The target is a dihydrofolate reductase family protein from Nocardia.

Target sequence: MRKLTYFVGMSLDGYIAGPNHDISAFDLSPEFLAWLAAEYPETLPAHVWPHFGIAPGTAPVHFDTLVMGRNTYEPGQLIGIDSPYPHMTTQYIVSTTLGSIDAPGVELVDGDPVALVQRLKKEEGKDIWLAGGGQLAAALLGEIDELIIKSYPVVLGAGTKALSGTYDPKQFTLTDRKNFANGTQVSWFTRARR

Starting nanobody, numbered sequentially along the chain: EVQLVESGGGQVETGGSLRLSCQASGSTLKNYLVAWFRQRPGKEREFVATILWSSGSTTYGSSVKGRFTISRDNAKSTVYLQMNSLKPEDTAVYYCYAWRENIHSWGQGTQVTVSS

The two are predicted to dock like this:
């Protein structure tokens, strides 16, 4: 069964961004970016692939499907709906406020994100990348099988939470961790079983 | 969120030079990858050049390498594209693009026209 993986960067205190979507405090070192490009090339927008030497047509390694909210998809762009991850089988945008999308490989979902993910998990393919944001991740918390957390060594104190939901604890088991010289850590978690 | 404004476009004769600017507002470009793309008449948007803000590392498209130079000014939160030895095929709308994590932004573009 395909897994839903929340793969996201956050502060030590659990924020994916400061106020007004400000991520300037997150230090994306060349070492970390090189690792990300080598291990998770599909999570980089195709427009940056030339910088990292990723050949056009490189197949996804881990995720072939993307699910994200409008605020993750539409960051201040003024020219049309963009298709940042054309190497994905489908890029799903979950929104009730975005009218329509006419971009290759991008589908608007004006409905229940839980039902979408449950359908996708029954299909054949690689795993499903949940890119954010915190409200969508909270709505999908019951469906999240894995967390891949890019922990930046900074406390923000305010901003957009990685999960913006009600109190409903879900347990996860740490399966791996990688440390970077600038203090960034990547931690892999799987959903705990009873 | 970062907002990008391009400037410096215009009309120039073959062999001439222009310098494009991409200025950020609403946030700094620190830790962003910043790129120039262009869209020639009737063509898909194509890669021109990138600079990774943190290291200054640059990459160029094959059709512009040796003629175009991307650079940054940290104090002004600005990225430049110096375009030398311009050819008619360089006529395009030039777009600034910034990427960091899951966040990316496009400018509205600036027109460059190279006359024969």
């Amino acid at each position: 069964m395909r897994k839903l993986t929340y793969f996201v960067g956050m502060s030590l205190d659990g924020y994916i961004a400061g106020p007004n979507h400000d991520i300037s405090a997150f230090d994306l070192s060349p070492e970390f970016l090189a690792w990300l490009a080598a291990e998770y090339p599909e999570t980089l927008p195709a427009h940056v692939w030339p910088h990292f030497g990723i050949a056009p047509g490189t197949a996804p390694v881990h995720f072939d499907t993307l699910v994200m909210g409008r605020n993750t998809y539409e960051p201040g762009q003024l020219i049309g709906i963009d298709s940042p991850y054309p190497h994905m089988t489908t890029q799903y945008i979950v929104s009730t406020t975005l009218g329509s999308i006419d971009a290759p490989g991008v589908e608007l979902v004006d409905g229940d994100p839980v039902a979408l993910v449950q359908r996708l998990k029954k299909e054949e393919g690689k795993d499903i990348w949940l890119a954010g944001g915190g409200q969508l991740a909270a709505a999908l918390l019951g469906e999240i099988d894995e967390l891949i957390i890019k922990s930046y060594p900074v406390v923000l104190g305010a901003g957009t939470k990685a999960l913006s939901g009600t109190y409903d604890p879900k347990q996860f088991t740490l399966t791996d961790r990688k440390n970077f010289a600038n203090g960034t850590q990547v931690s892999w978690f799987t959903r705990a079983r009873r | 969120e970062v907002q990008l404004v391009e400037s410096g476009g215009g009309q120039v004769e073959t062999g001439g030079s222009l310098r494009l600017s991409c200025q950020a507002s609403g946030s700094t470009l620190k830790n962003y990858l910043v790129a120039w793309f262009r869209q020639r008449p009737g063509k898909e948007r194509e890669f021109v050049a990138t600079i990774l803000w943190s290291s200054g590392s640059t990459t160029y498209g094959s059709s512009v390498k040796g003629r175009f130079t991307i650079s940054r000014d940290n104090a002004k939160s600005t990225v430049y594209l110096q375009m030398n030895s311009l050819k008619p095929e360089d006529t395009a709308v030039y777009y600034c693009y910034a990427w960091r994590e899951n966040i990316h932004s496009w400018g509205q573009g600036t027109q460059v026209t190279v006359s024969s």

All structures and outcomes here come from computational prediction, and no affinity has been measured.

## Candidate 1: N31G+R100H

Binder Asn31, in CDR1, hydrogen-bonds to the backbone of target Phe26. Arg100, in CDR3, lies along the same target loop, bonding to the backbone of Ile23, Ser24 and Phe26 and touching Leu28.

The modelled interface improves, and this candidate becomes the baseline. His100 rests against target Ile23, Phe26 and Leu28, while Gly31 hardly reaches the loop. Binder Tyr32 now meets target Ile23, and binder Leu52 meets Pro30. Smaller side chains may let the surfaces settle together despite the lost hydrogen bonds, though neither substitution can be credited separately.

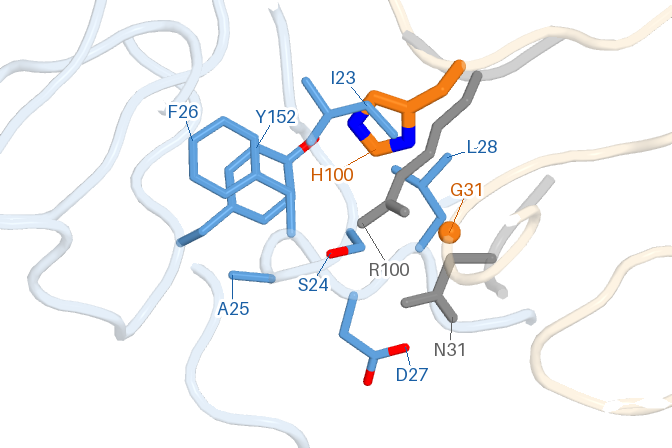
R100H and N31G beside target Ile23, Phe26 and Leu28, with old side chains gray, new ones orange and target residues blue. The close-ups each come from a single predicted structure, whose polar contacts are dashed; the text follows the consensus of the predictions, so the two can differ.

## Candidate 2: Y32V

Binder Tyr32, in CDR1, leans on target Ile23.

With valine here, the modelled interface deteriorates sharply. Val32 only grazes Ile23, and a new hydrogen bond from binder Tyr97 to target His47 does not compensate. Valine is hydrophobic, but probably too short to replace the ring.

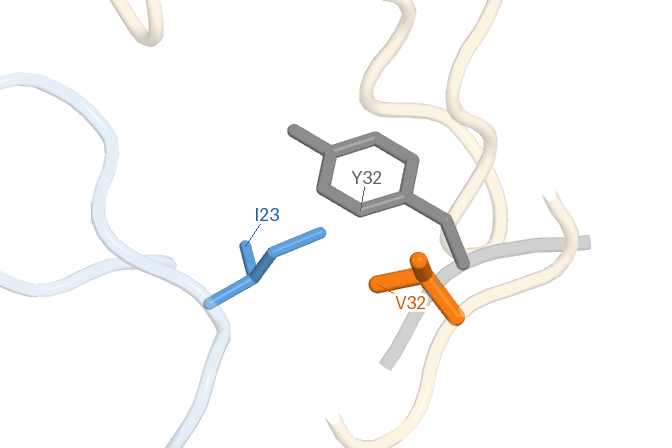
Y32V beside target Ile23.

## Candidate 3: W99F

Binder Trp99, in CDR3, sits among target Leu33, Leu44, Pro45 and Val48.

The result is a large deterioration. Phe99 keeps Leu44 and Pro45 but loses the helical residues Leu33 and Val48. This hydrophobic patch seems to need the full breadth of an indole.

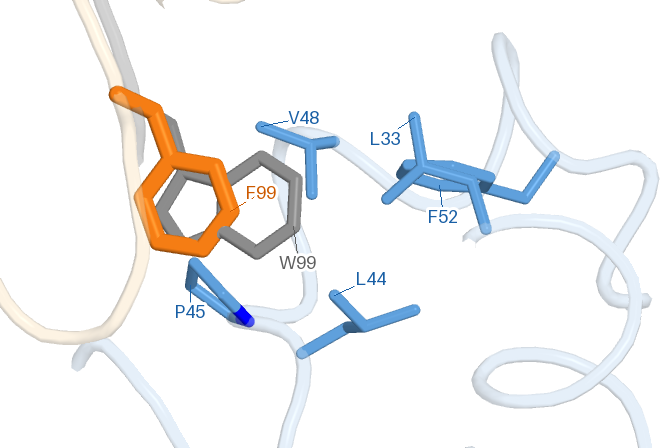
W99F among target Leu33, Leu44, Pro45, Val48 and Phe52.

## Candidate 4: S54D+Y97S

Binder Ser54, in CDR2, hydrogen-bonds to the backbone of target Leu28. Tyr97, in CDR3, covers target His47 and Val48.

The modelled interface deteriorates. Asp54 brings negative charge close to target Asp27, and Ser97 retains only faint contact with His47. Charge repulsion, lost nonpolar surface or both could be responsible.

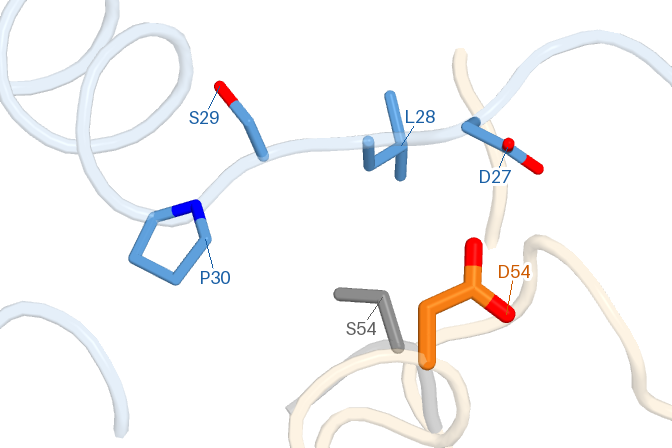
S54D near target Asp27 and Leu28.

## Candidate 5: S27L+K30L

In the binder's CDR1, Ser27 brushes target Asp22 and Lys30 lies against target Ser24.

Together the substitutions make the modelled interface much worse. Leu27 presses on Asp22, while Leu30 nearly loses Ser24. Binder Glu1 leaves target His21, and binder Ser54 trades its Leu28 backbone bond for one to Asp27. Leucines may be poor partners for this polar stretch of loop.

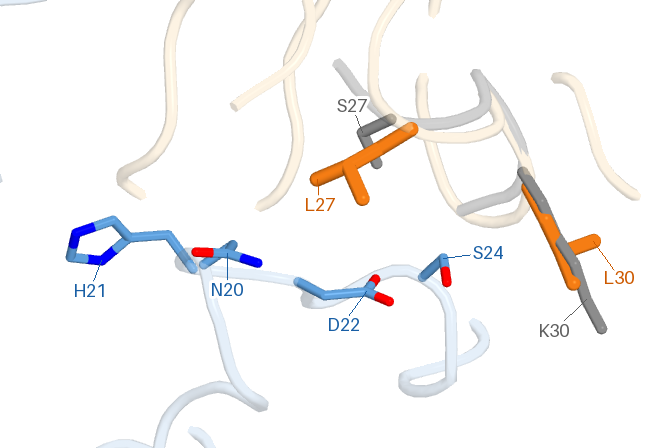
S27L and K30L near target Asp22 and Ser24.

## Candidate 6: S27E+L52P

Binder Ser27 has only its light contact with target Asp22. Leu52, in CDR2, touches target Pro30 and Leu33 on a helix.

The modelled interface deteriorates markedly. Glu27 just skims target Asn20, and Pro52 shifts to target His51. Binder Ser55 also loses Pro30. Uncovering the helix is a plausible cause, and proline may distort CDR2, but the glutamate could contribute too.

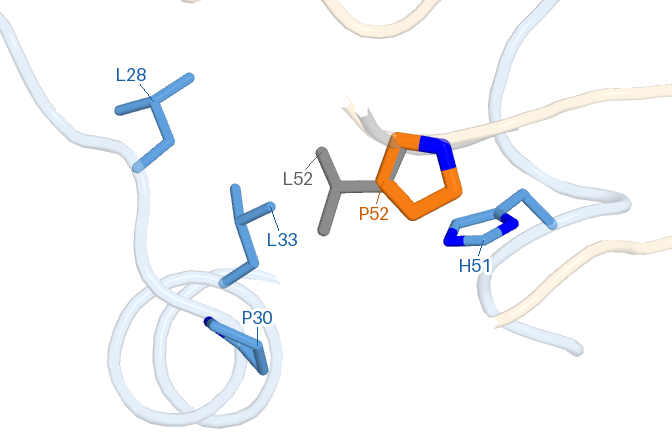
L52P with target Pro30, Leu33 and His51.

## Candidate 7: E101V

Binder Glu101, in CDR3, forms a salt bridge with target Lys150, on a strand, and a hydrogen bond with Tyr152.

A large deterioration follows. The prediction cannot place this binder reliably, so its new contacts are unknown. Valine can make neither polar interaction, which suggests that the carboxylate anchors the loop.

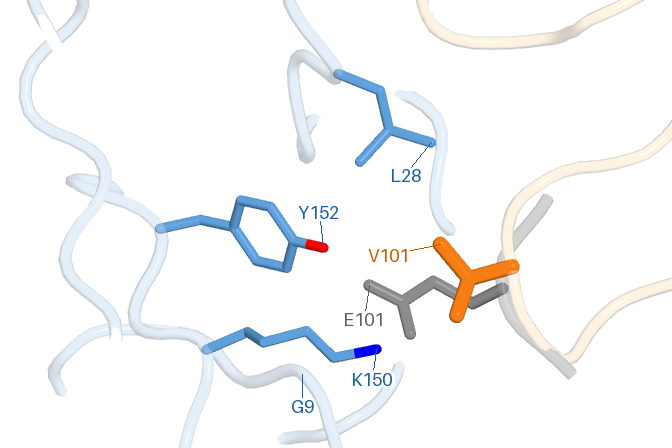
E101V near target Lys150 and Tyr152.

## Candidate 8: T50M+E101M

Binder Thr50, in CDR2, hydrogen-bonds to target His51, while Glu101 engages target Lys150 and Tyr152.

This pair leaves the modelled interface far poorer. Met50 touches target Val48, Pro50 and His51, and Met101 touches Gly9, Phe26 and Leu28. The added nonpolar contact apparently cannot repay the lost salt bridge and hydrogen bonds.

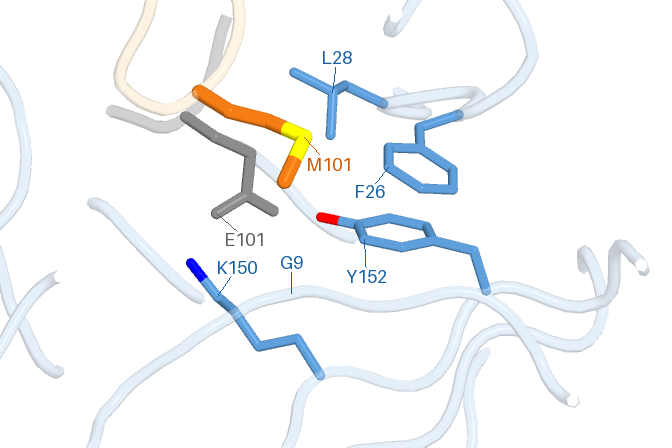
E101M among target Gly9, Phe26, Leu28, Lys150 and Tyr152.

## Candidate 9: L33F+S54R

Binder Leu33, in CDR1, contacts target Val48, His51 and Phe52. Ser54 holds the backbone of target Leu28.

The modelled interface deteriorates. Phe33 keeps the same partners and Arg54 forms a salt bridge with target Asp27, but binder Thr50 loses its bond to His51 and binder Ser55 leaves Pro30. The bulkier side chains may displace their neighbours, offsetting the charge pairing.

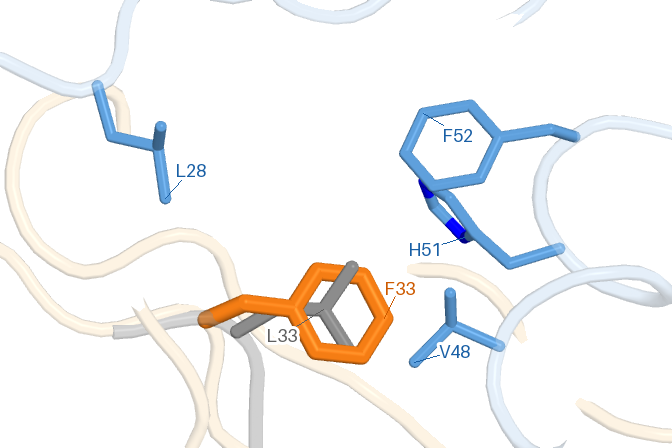
L33F against target Val48, His51 and Phe52.

## Candidate 10: G31L

Binder Gly31 sits at the edge of contact with target Phe26 and Leu28.

Adding this side chain causes a steep deterioration. Leu31 meets target Ser24, Ala25 and Asp27, and binder Glu1 loses target His21. A bulky hydrophobic group probably crowds this largely polar surface.

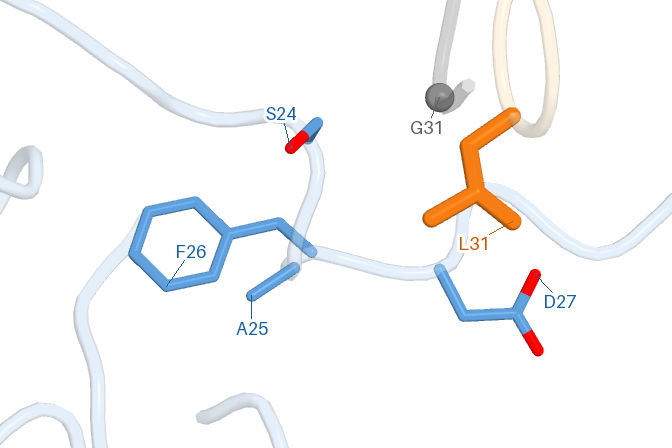
G31L alongside target Ser24, Ala25, Phe26 and Asp27.

## Candidate 11: N102T

Binder Asn102, in CDR3, touches target Thr72 and hydrogen-bonds to the backbone of Ala131.

The modelled interface improves, so Thr102 joins Gly31 and His100 in the baseline. It gives up both contacts and rests on target Trp129, a strand residue. Threonine's methyl group may suit that aromatic surface better than an amide does. Binder Glu1 again loses target His21, so that contact appears dispensable.

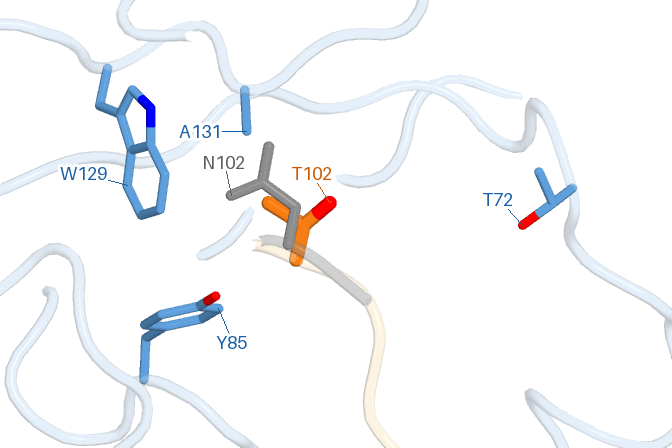
N102T with target Thr72, Trp129 and Ala131.

## Candidate 12: G31P+L33N

Binder Gly31 lightly contacts target Ile23, Phe26 and Leu28, while binder Leu33 lies against target His51 and Phe52.

Here the modelled interface deteriorates greatly. Pro31 meets Ile23, Ser24 and Phe26, but Asn33 leaves the aromatic pair. Binder Thr50 loses its His51 bond, and binder Leu52 slips off target Pro30 and Leu33. Stiffening CDR1 or making position 33 polar could each disturb the fit.

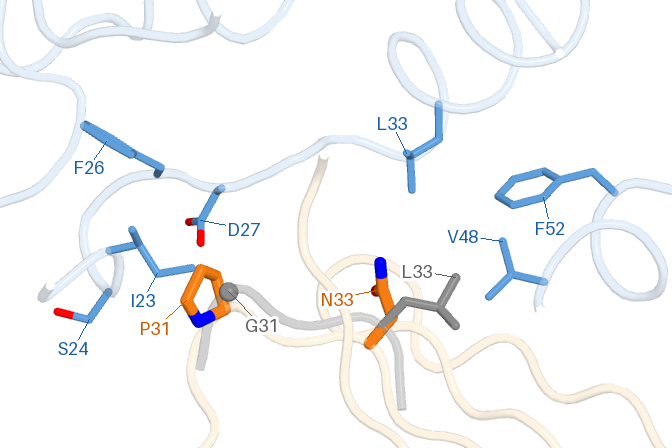
G31P and L33N near target Ile23, Ser24, Phe26, Leu33 and Phe52.

## Candidate 13: K30L

Binder Lys30, which touches target Ser24, is now replaced on its own.

The modelled interface is worse. Leu30 still touches Ser24, so the contacts offer no explanation. Lysine's charge may be useful near the target's acidic Asp22 and Asp27.

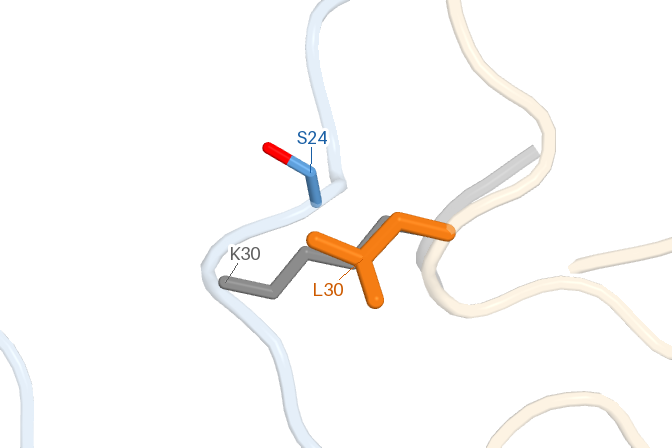
K30L beside target Ser24.

## Candidate 14: K30Y+S54N

Binder Lys30 rests on target Ser24, and binder Ser54 bonds to the backbone of target Leu28.

The pair brings a deterioration. Tyr30 keeps Ser24, while Asn54 hydrogen-bonds to target Asp27 instead of Leu28. As with leucine at position 30, the missing positive charge may matter, although the asparagine's share is unknown.

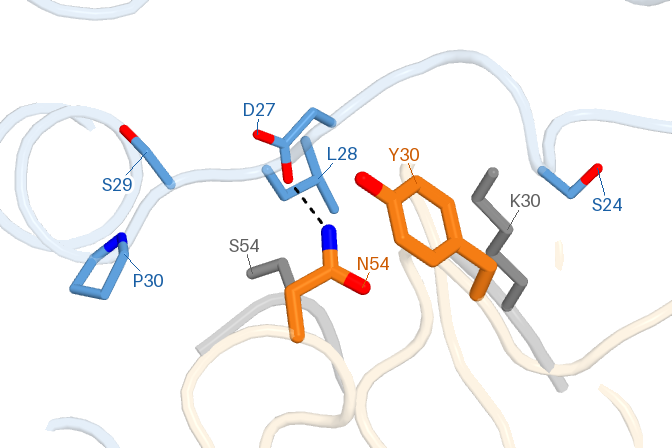
S54N and K30Y near target Ser24, Asp27 and Leu28.

## Candidate 15: S54K+E101M

Binder Ser54 has its backbone bond to target Leu28, and Glu101 pairs with target Lys150 and Tyr152.

The modelled interface deteriorates severely. Lys54 gains a salt bridge with target Asp27, while Met101 turns to Leu28 and Leu36. Since valine alone at position 101 is very damaging, the missing carboxylate is the likelier cause, and a salt bridge elsewhere does not replace it.

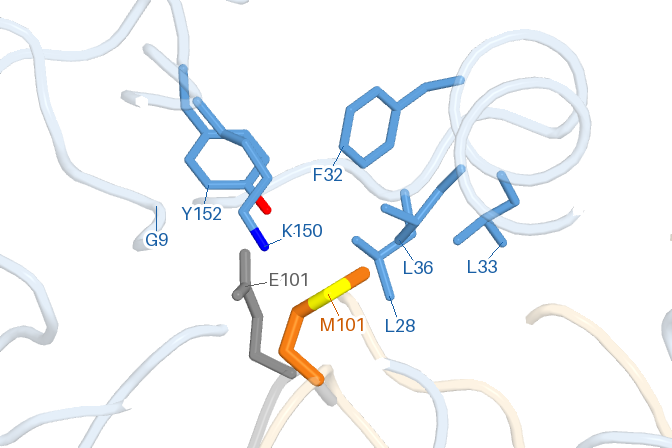
E101M with target Leu28, Leu36, Lys150 and Tyr152.

## Candidate 16: L33A+S55A

Binder Leu33 contacts target His51 and Phe52. Ser55, in CDR2, touches target Pro30.

The alanines make the modelled interface much poorer. Ala55 keeps Pro30, but Ala33 loses both aromatic partners. Binder Ser54 also loses its backbone bond, while binder Lys30 gains a salt bridge with target Asp27. A gap at position 33 is the probable cause, though it is not tested alone.

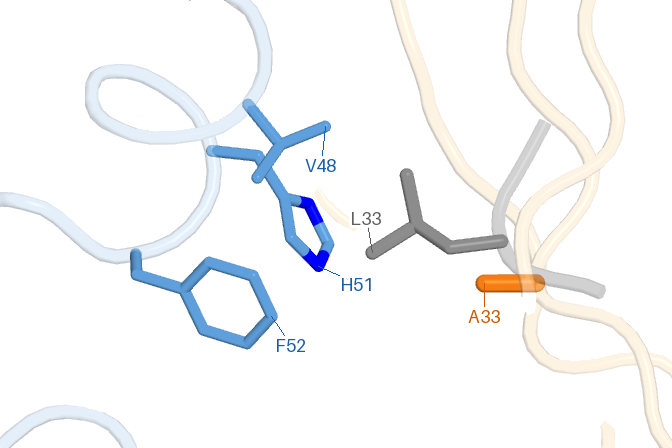
L33A facing target Val48, His51 and Phe52.

## Candidate 17: Y97L+H104E

In the binder's CDR3, Tyr97 covers target His47 and Val48, and His104 touches target Pro84.

The modelled interface improves, and both substitutions enter the baseline. Leu97 only brushes His47 and Val48, while Glu104 hydrogen-bonds to His47. Binder Arg45 gains a bond to the backbone of target Ile79, and binder His100 bonds to the Phe26 backbone and reaches Tyr152. Leucine may make room for the glutamate's polar contact, but their effects cannot be separated.

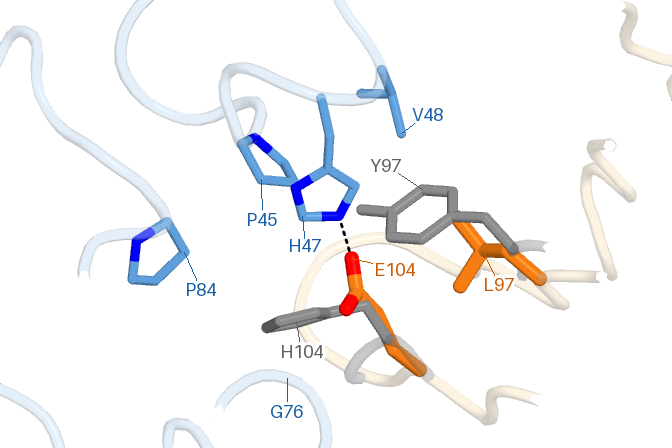
H104E and Y97L around target His47, Val48 and Pro84.

## Candidate 18: S55Y

Binder Ser55 lies against target Pro30.

The modelled interface is essentially unchanged, and the baseline keeps serine. Tyr55 spreads over target Asp27, Ser29 and Pro30 and hydrogen-bonds to Asp27, while binder Ser54 loses its bond to Leu28. The gain and loss may roughly cancel.

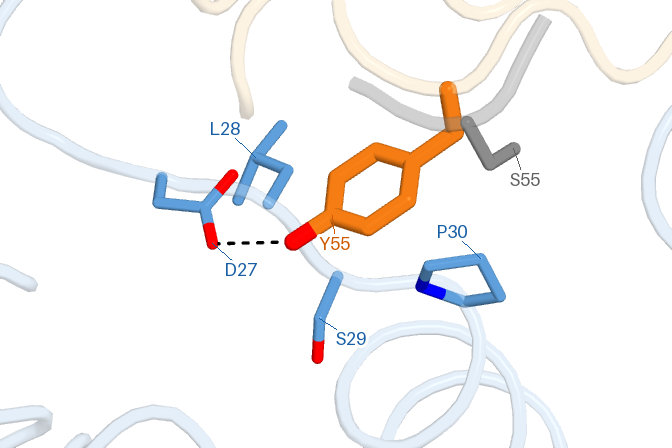
S55Y beside target Asp27, Ser29 and Pro30.

## What the predictions favor

The best design is candidate 17, carrying N31G+Y97L+R100H+N102T+H104E. Its interface is confidently predicted and greatly improved over the start.

Final sequence: EVQLVESGGGQVETGGSLRLSCQASGSTLKGYLVAWFRQRPGKEREFVATILWSSGSTTYGSSVKGRFTISRDNAKSTVYLQMNSLKPEDTAVYYCLAWHETIESWGQGTQVTVSS

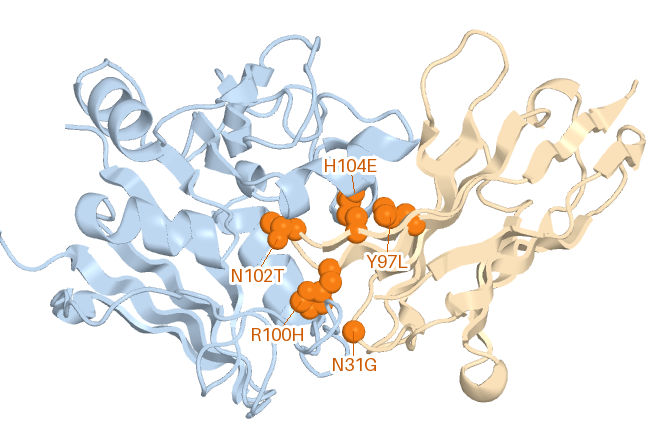
The final complex, with the target pale blue, the binder pale orange and side chains that differ from the start as orange spheres.

The predictions favor a CDR3 with tryptophan at 99 for the target's hydrophobic patch around Leu33, Leu44, Pro45 and Val48, and glutamate at 101 for Lys150 and Tyr152. Threonine at 102 suits target Trp129. Histidine at 100 is favored together with glycine at 31, and leucine at 97 together with glutamate at 104, which bonds to target His47.

In CDR1, the preferred binder residues are lysine at 30, a tyrosine ring at 32 to reach target Ile23 and, less certainly, leucine at 33 against His51. The best design also keeps CDR2's Thr50 bonded to target His51, Leu52 on Pro30 and Leu33, and Ser54 at the Leu28 backbone, although these are only varied in pairs. Position 55 accepts serine or tyrosine. Framework residues Phe37, Arg45, Phe47 and Trp106 cover target His47, Pro50 and Ile79, but are untested.

The predictions disfavor shrinking binder positions 32 or 99, removing the carboxylate at 101 and adding bulk at 31. New hydrogen bonds or salt bridges to target Asp27 accompany no improvement, so extra contacts count for little when they displace an existing fit.